Mutating an antibody Fv against a Bacillales WGR domain protein

The starting design is an antibody Fv that sits across a patch of helices, strands and loops on a WGR domain-containing protein from Bacillales. All structures and binding outcomes here are computer predictions, with nothing measured.

Target, possibly one domain of the protein: MMLYKKVGAETKFWEVWKNGRSVTVHQGTVGTAGETEELELRLFQSAGRLMKQLADEKIRTGFEPMDEDEMYELVVQYRSEEGGMPDTSDERQVIDDLLDDCLEGTGNGFCDGMGTFSTFYYVLDLDKAFRTITEELAKHGFPDNIEIAYSEPGKDEYISLHPEGAMFVLMEDDDD

Starting design: VH: QVQLVQSGAEVKKPGSSVKVSCKASGGTFSTFIISWVRQAPGQGLEWMGSIKLIIDIKNYAQKFQGRVTITADESTSTAYMELSSLRSEDTAVYYCARIENAAFDHWGQGTLVTVSS VL: DIQMTQSPSSVSASVGDRVTITCRASQGVSYYLNWYQQKPGKAPKLLIYAASTLQSGVPSRFSGSGSGTDFTLTISSLQPEDFATYYCQQSYSGWTFGQGTKVEIK

Numbering runs sequentially along each chain, and residues without a chain name belong to the target. The loop residue E164 is surrounded by heavy-chain I33, S50, N59 and I99 and light-chain W95. Heavy-chain CDR-H2 reaches L126, D127, R131 and Y150, while CDR-H3 pairs its backbone with G165. Light-chain Y32 bonds to E147, and light-chain Y92 lies against F142, D144, H162 and P163. Each variant is built on the working design, the best so far.

N to H at heavy-chain position 59: keep or toss? Toss; predicted binding worsens. Asparagine hydrogen-bonds to R131 and E164, whereas histidine only grazes E164, and heavy-chain I57 loses L126. The ring probably cannot reproduce the small amide's bonding geometry.

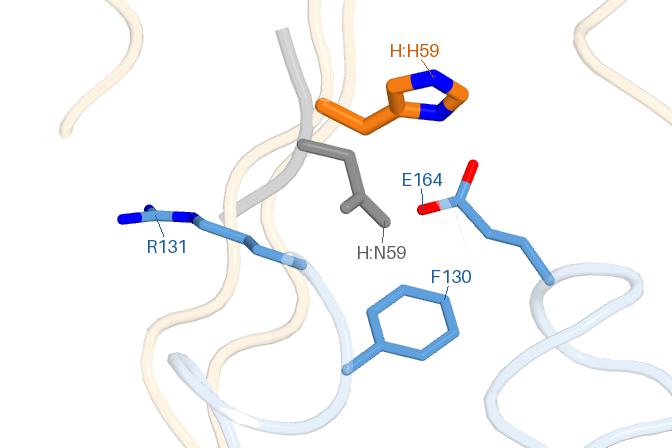
N to H at heavy-chain position 59 near F130, R131 and E164, with the old side chain gray, the new one orange and target residues blue. These views use one predicted model apiece and draw its polar contacts as dashes; only those that persist from model to model count as bonds in the text.

Say we introduce I to R at heavy-chain position 33 and K to W at heavy-chain position 58. Gain, loss or no real change? A large predicted loss. Heavy-chain I33 rests against E164 and the heavy-chain K58 backbone bonds to R131, but the variant has no reliable pose. Crowding could be responsible, though neither mutation can be singled out.

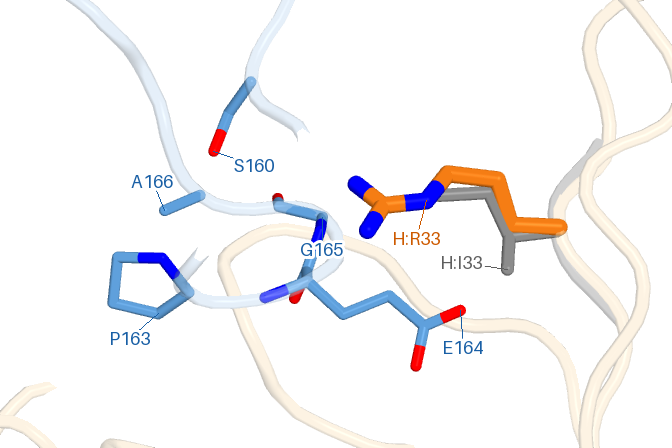
I to R at heavy-chain position 33, overlaid on the earlier pose near P163, E164 and G165.

Do E to L at heavy-chain position 100 and Y to F at light-chain position 92 weaken or strengthen binding? They weaken it in the model. Either residue at heavy-chain 100 merely brushes G165. Light-chain Y92 bonds to the P143 and I146 backbone and to H162, but phenylalanine keeps only its packing against D144. Heavy-chain I57 also loses L126. The missing hydroxyl is the likelier cause, since it may anchor the ring.

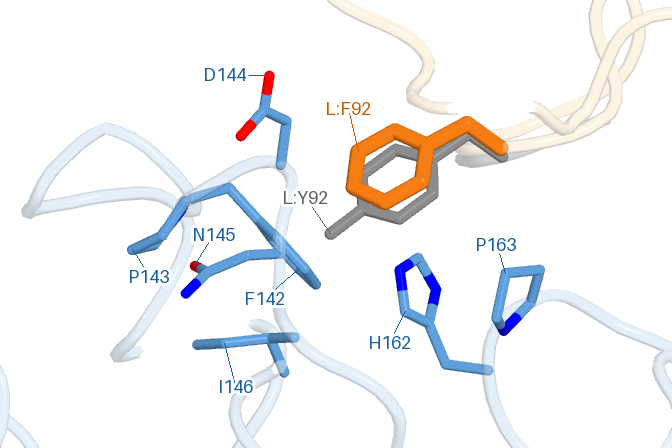
Y to F at light-chain position 92 near P143, D144, I146 and H162.

Imagine a variant with I to V at heavy-chain position 54 and N to R at heavy-chain position 59. How would its affinity compare? It is predicted to be lower. Valine, like isoleucine, hardly reaches Y150 and E152. Arginine lies against F130 and gives up the bonds to R131 and E164, suggesting that a complementary charge is little use if it misses its partner.

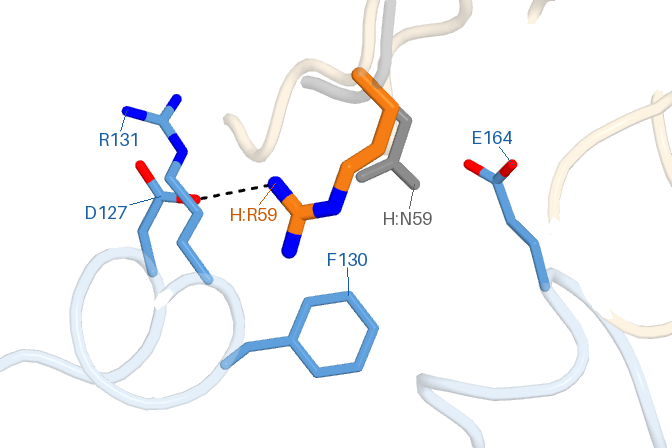
N to R at heavy-chain position 59 near F130, R131 and E164.

Pick the word for N to F at heavy-chain position 59 with Y to D at light-chain position 31: stronger or weaker? Much weaker, by prediction, with no trustworthy placement. Phenylalanine cannot make asparagine's side-chain hydrogen bonds. Light-chain Y31 has no consistent contact to lose, though aspartate adds negative charge near an acidic surface. Either mutation could contribute.

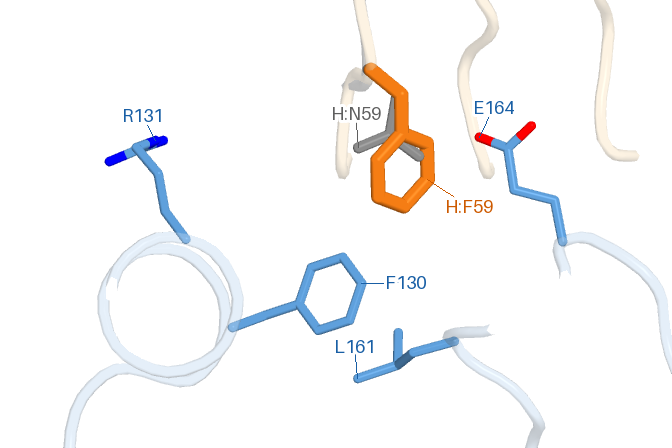
N to F at heavy-chain position 59 near F130, R131 and E164.

N to R at heavy-chain position 101 with S to E at light-chain position 30: keep or toss? Toss; modelled binding worsens. Arginine preserves the backbone bond to G165. Serine skims D144, and glutamate only skims R79, D144 and N145. Light-chain Y92 gains a bond to the N145 backbone, while heavy-chain I57 loses L126. Repulsion from D144 is possible, but the contacts give no clear explanation.

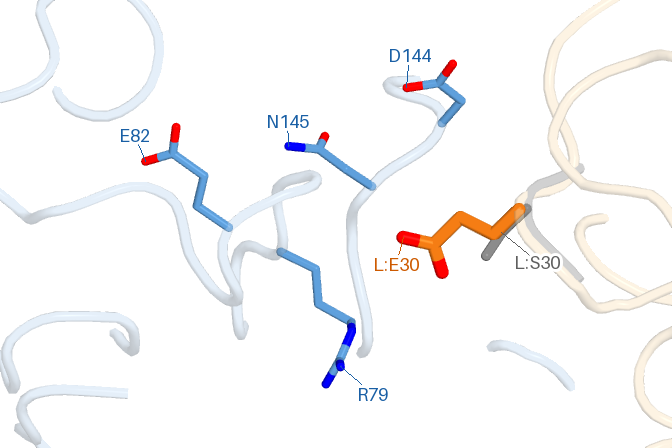
S to E at light-chain position 30 near R79, D144 and N145.

Say we engineer in I to K at heavy-chain position 54. Gain, loss or no real change? A predicted gain. Isoleucine scarcely meets Y150 and E152, whereas lysine forms a salt bridge with E152 and lies against I159. Its length and charged tip apparently reach what a short hydrophobic side chain cannot. This variant becomes the working design.

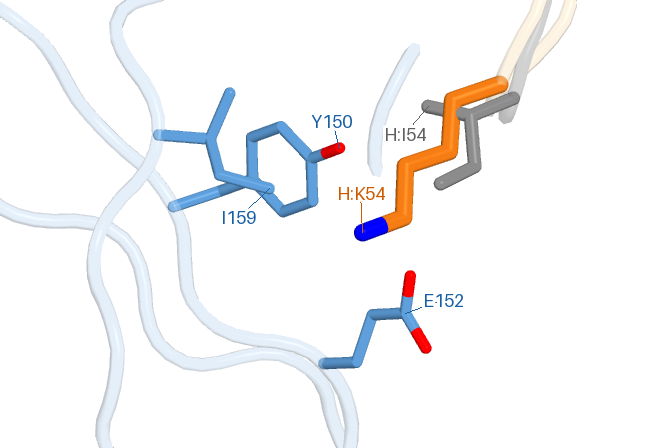
I to K at heavy-chain position 54 near Y150, E152 and I159.

Do N to V at heavy-chain position 59 and N to Y at heavy-chain position 101 weaken or strengthen binding? They are expected to weaken it. Valine loses the hydrogen bond to E164, while tyrosine keeps the G165 backbone bond and adds contact with M167. Heavy-chain I33 also loses E164, and light-chain Y92 loses F142. The added packing seemingly cannot offset these losses.

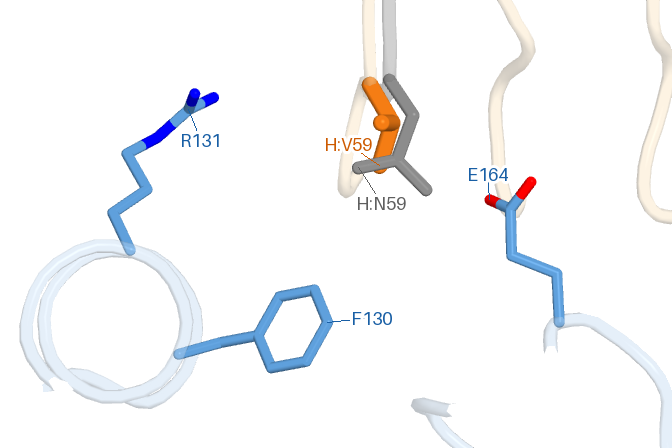
N to V at heavy-chain position 59 near F130, R131 and E164.

Imagine the working design with N to K at heavy-chain position 59 and S to M at light-chain position 91. How would its affinity compare? Far lower in the model, which finds no dependable pose. The asparagine bond to E164 is sacrificed, and a longer side chain replaces a serine at the edge of P163. Both could crowd this loop, but their effects cannot be separated.

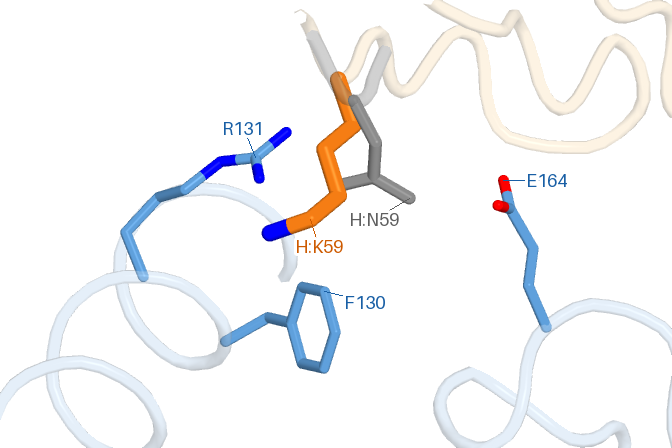
N to K at heavy-chain position 59, overlaid on the earlier pose near F130, R131 and E164.

Stronger or weaker with I to R at heavy-chain position 99 and G to R at light-chain position 28? Predicted binding is far weaker, and the placement is uncertain. The isoleucine sits against E164 and the glycine just brushes D144. Arginines look attractive beside these acids, but there may be no room for them, or the light-chain loop may need glycine's flexibility.

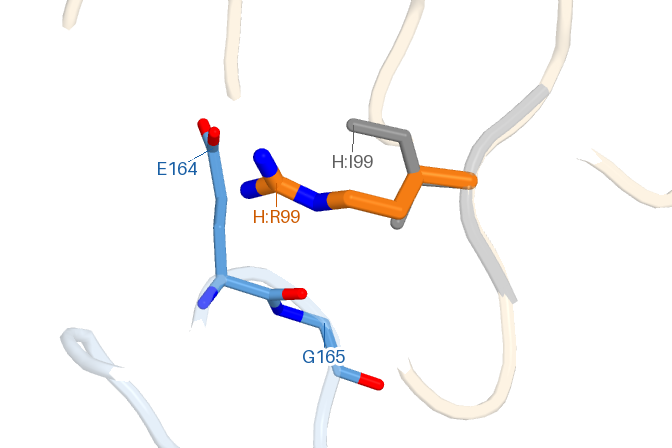
I to R at heavy-chain position 99, overlaid on the earlier pose near E164 and G165.

I to Y at heavy-chain position 33: keep or toss? Toss; computed binding worsens. Tyrosine retains the packing against E164, adds a hydrogen bond to it and reaches G165. Heavy-chain N59 also settles against E164, while light-chain Y92 loses F142. These mostly added contacts do not explain the decline, although the larger ring may strain the fit.

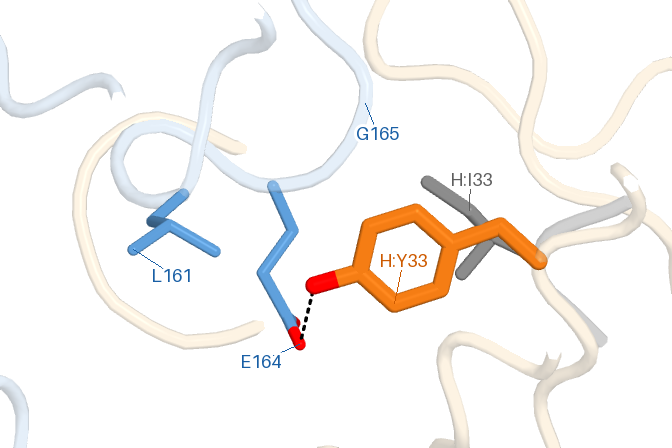
I to Y at heavy-chain position 33 near L161, E164 and G165.

Say we make G to Q at light-chain position 28 and Y to F at light-chain position 32. Gain, loss or no real change? A large loss is predicted, with no convincing pose. The tyrosine rests on P163 and bonds to E147, a bond that phenylalanine's ring cannot make. That may explain it, but both variants that replace this glycine fare very poorly, so it is also a suspect.

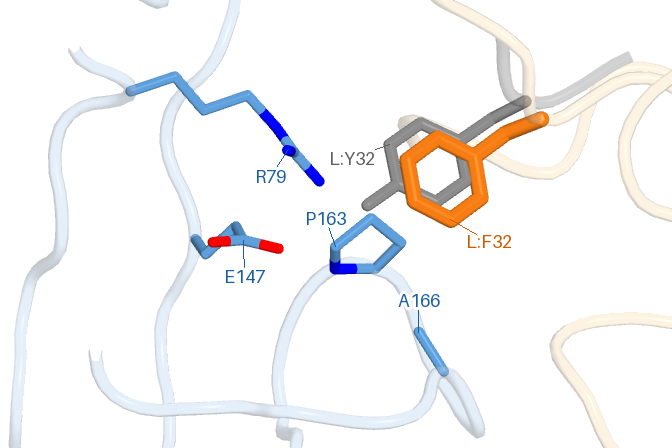
Y to F at light-chain position 32 near E147, P163 and A166.

Does I to P at heavy-chain position 57 weaken or strengthen binding? It weakens predicted binding. Isoleucine covers L126 and D127, while proline only grazes D127, and neighboring heavy-chain K58 loses its backbone bond to R131. Proline probably both shortens the reach and distorts the loop. New contacts from light-chain Y31 to R79 and light-chain Y92 to N145 do not compensate.

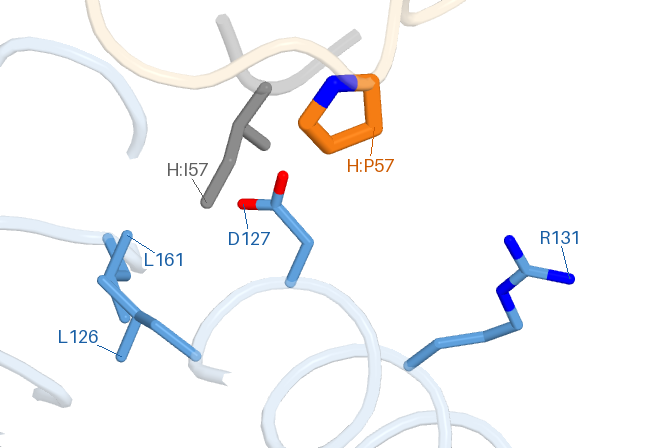
I to P at heavy-chain position 57 near L126, D127 and R131.

Imagine a variant with K to L at heavy-chain position 52 and W to R at light-chain position 95. How would its affinity compare? It is predicted to be higher. Leucine, like lysine, makes only glancing contact around Y150 and L161. Tryptophan rests against E164 and hydrogen-bonds to it, whereas arginine forms a salt bridge with E164 and bonds to its backbone. That pairing plausibly drives the gain, though it is not tested alone. Both mutations enter the working design.

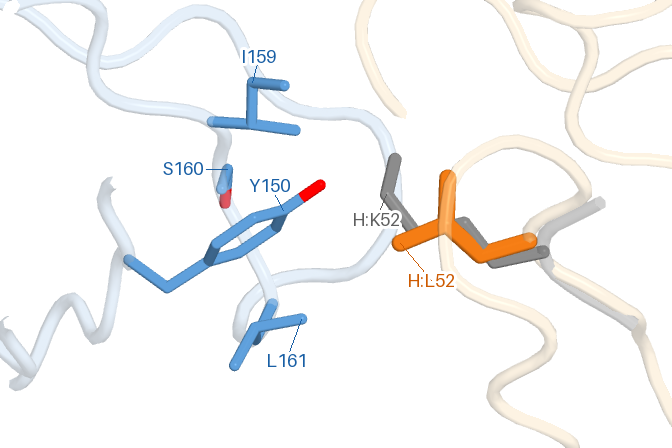
K to L at heavy-chain position 52 near Y150, I159 and L161.

Pick the word for L to I at heavy-chain position 52 with A to T at heavy-chain position 102: stronger or weaker? Neither; predicted binding is about equal. Isoleucine remains marginal, near L161 and E164, and threonine keeps alanine's backbone bond to G165 and contact with A166. Light-chain Y92 loses its backbone bond to H162, at no evident net cost. The working design stays unchanged.

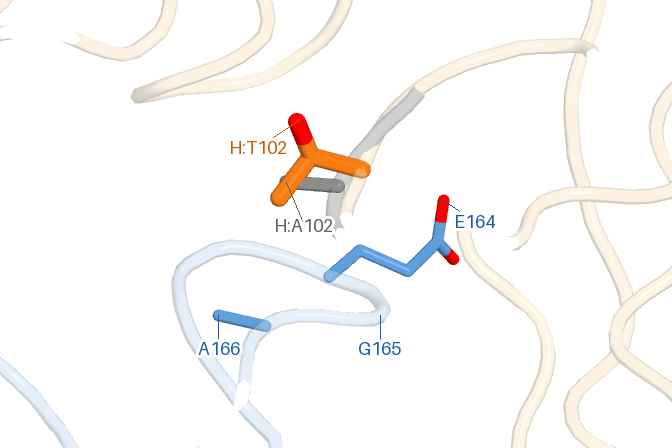
A to T at heavy-chain position 102 near E164, G165 and A166.

I to V at heavy-chain position 55 with S to Y at light-chain position 93: keep or toss? Keep both; predicted binding improves. Valine holds isoleucine's contacts with L126 and Y150. Serine hardly reaches H162, whereas tyrosine lies against F142, and heavy-chain L52 now meets E164. The new aromatic contact is a likely contributor, although the mutations arrive together.

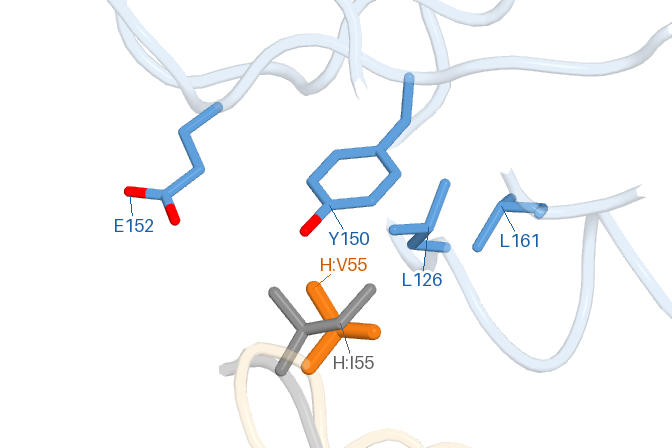
I to V at heavy-chain position 55 near L126 and Y150.

This variant is the best overall, with a confidently modelled interface and far better predicted binding than the start. It carries heavy-chain L52, K54 and V55 and light-chain Y93 and R95.

Final design: VH: QVQLVQSGAEVKKPGSSVKVSCKASGGTFSTFIISWVRQAPGQGLEWMGSILLKVDIKNYAQKFQGRVTITADESTSTAYMELSSLRSEDTAVYYCARIENAAFDHWGQGTLVTVSS VL: DIQMTQSPSSVSASVGDRVTITCRASQGVSYYLNWYQQKPGKAPKLLIYAASTLQSGVPSRFSGSGSGTDFTLTISSLQPEDFATYYCQQSYYGRTFGQGTKVEIK

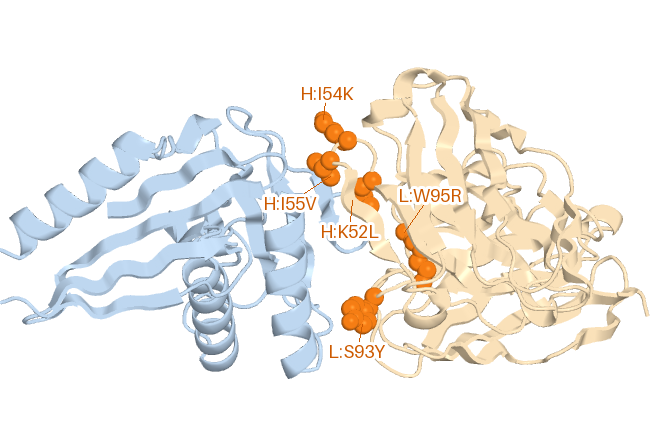
The final complex, with the target pale blue, the binder pale orange and side chains that differ from the start as orange spheres.

The predictions favor a binder built around E164, with arginine at light-chain 95, small hydrogen-bonding residues at heavy-chain 50 and 59, and isoleucines at heavy-chain 33 and 99. Heavy-chain 101 and 102 hold G165 through their backbone. Lysine at heavy-chain 54, paired with E152, is the only gain traced to a single mutation. Aliphatic residues at heavy-chain 52, 55 and 57 suit the surface running from E164 to Y150 and L126. Tyrosines at light-chain 32 and 92 combine packing with polar bonds, and tyrosine at light-chain 93 covers F142.

The predictions disfavor replacing heavy-chain N59, enlarging heavy-chain I33 or putting proline at heavy-chain 57. Less certainly, because the mutations come in pairs, they disfavor removing the hydroxyls of light-chain Y32 and Y92 or replacing light-chain G28. Positive charge appears to help only where it fits and reaches its acidic partner.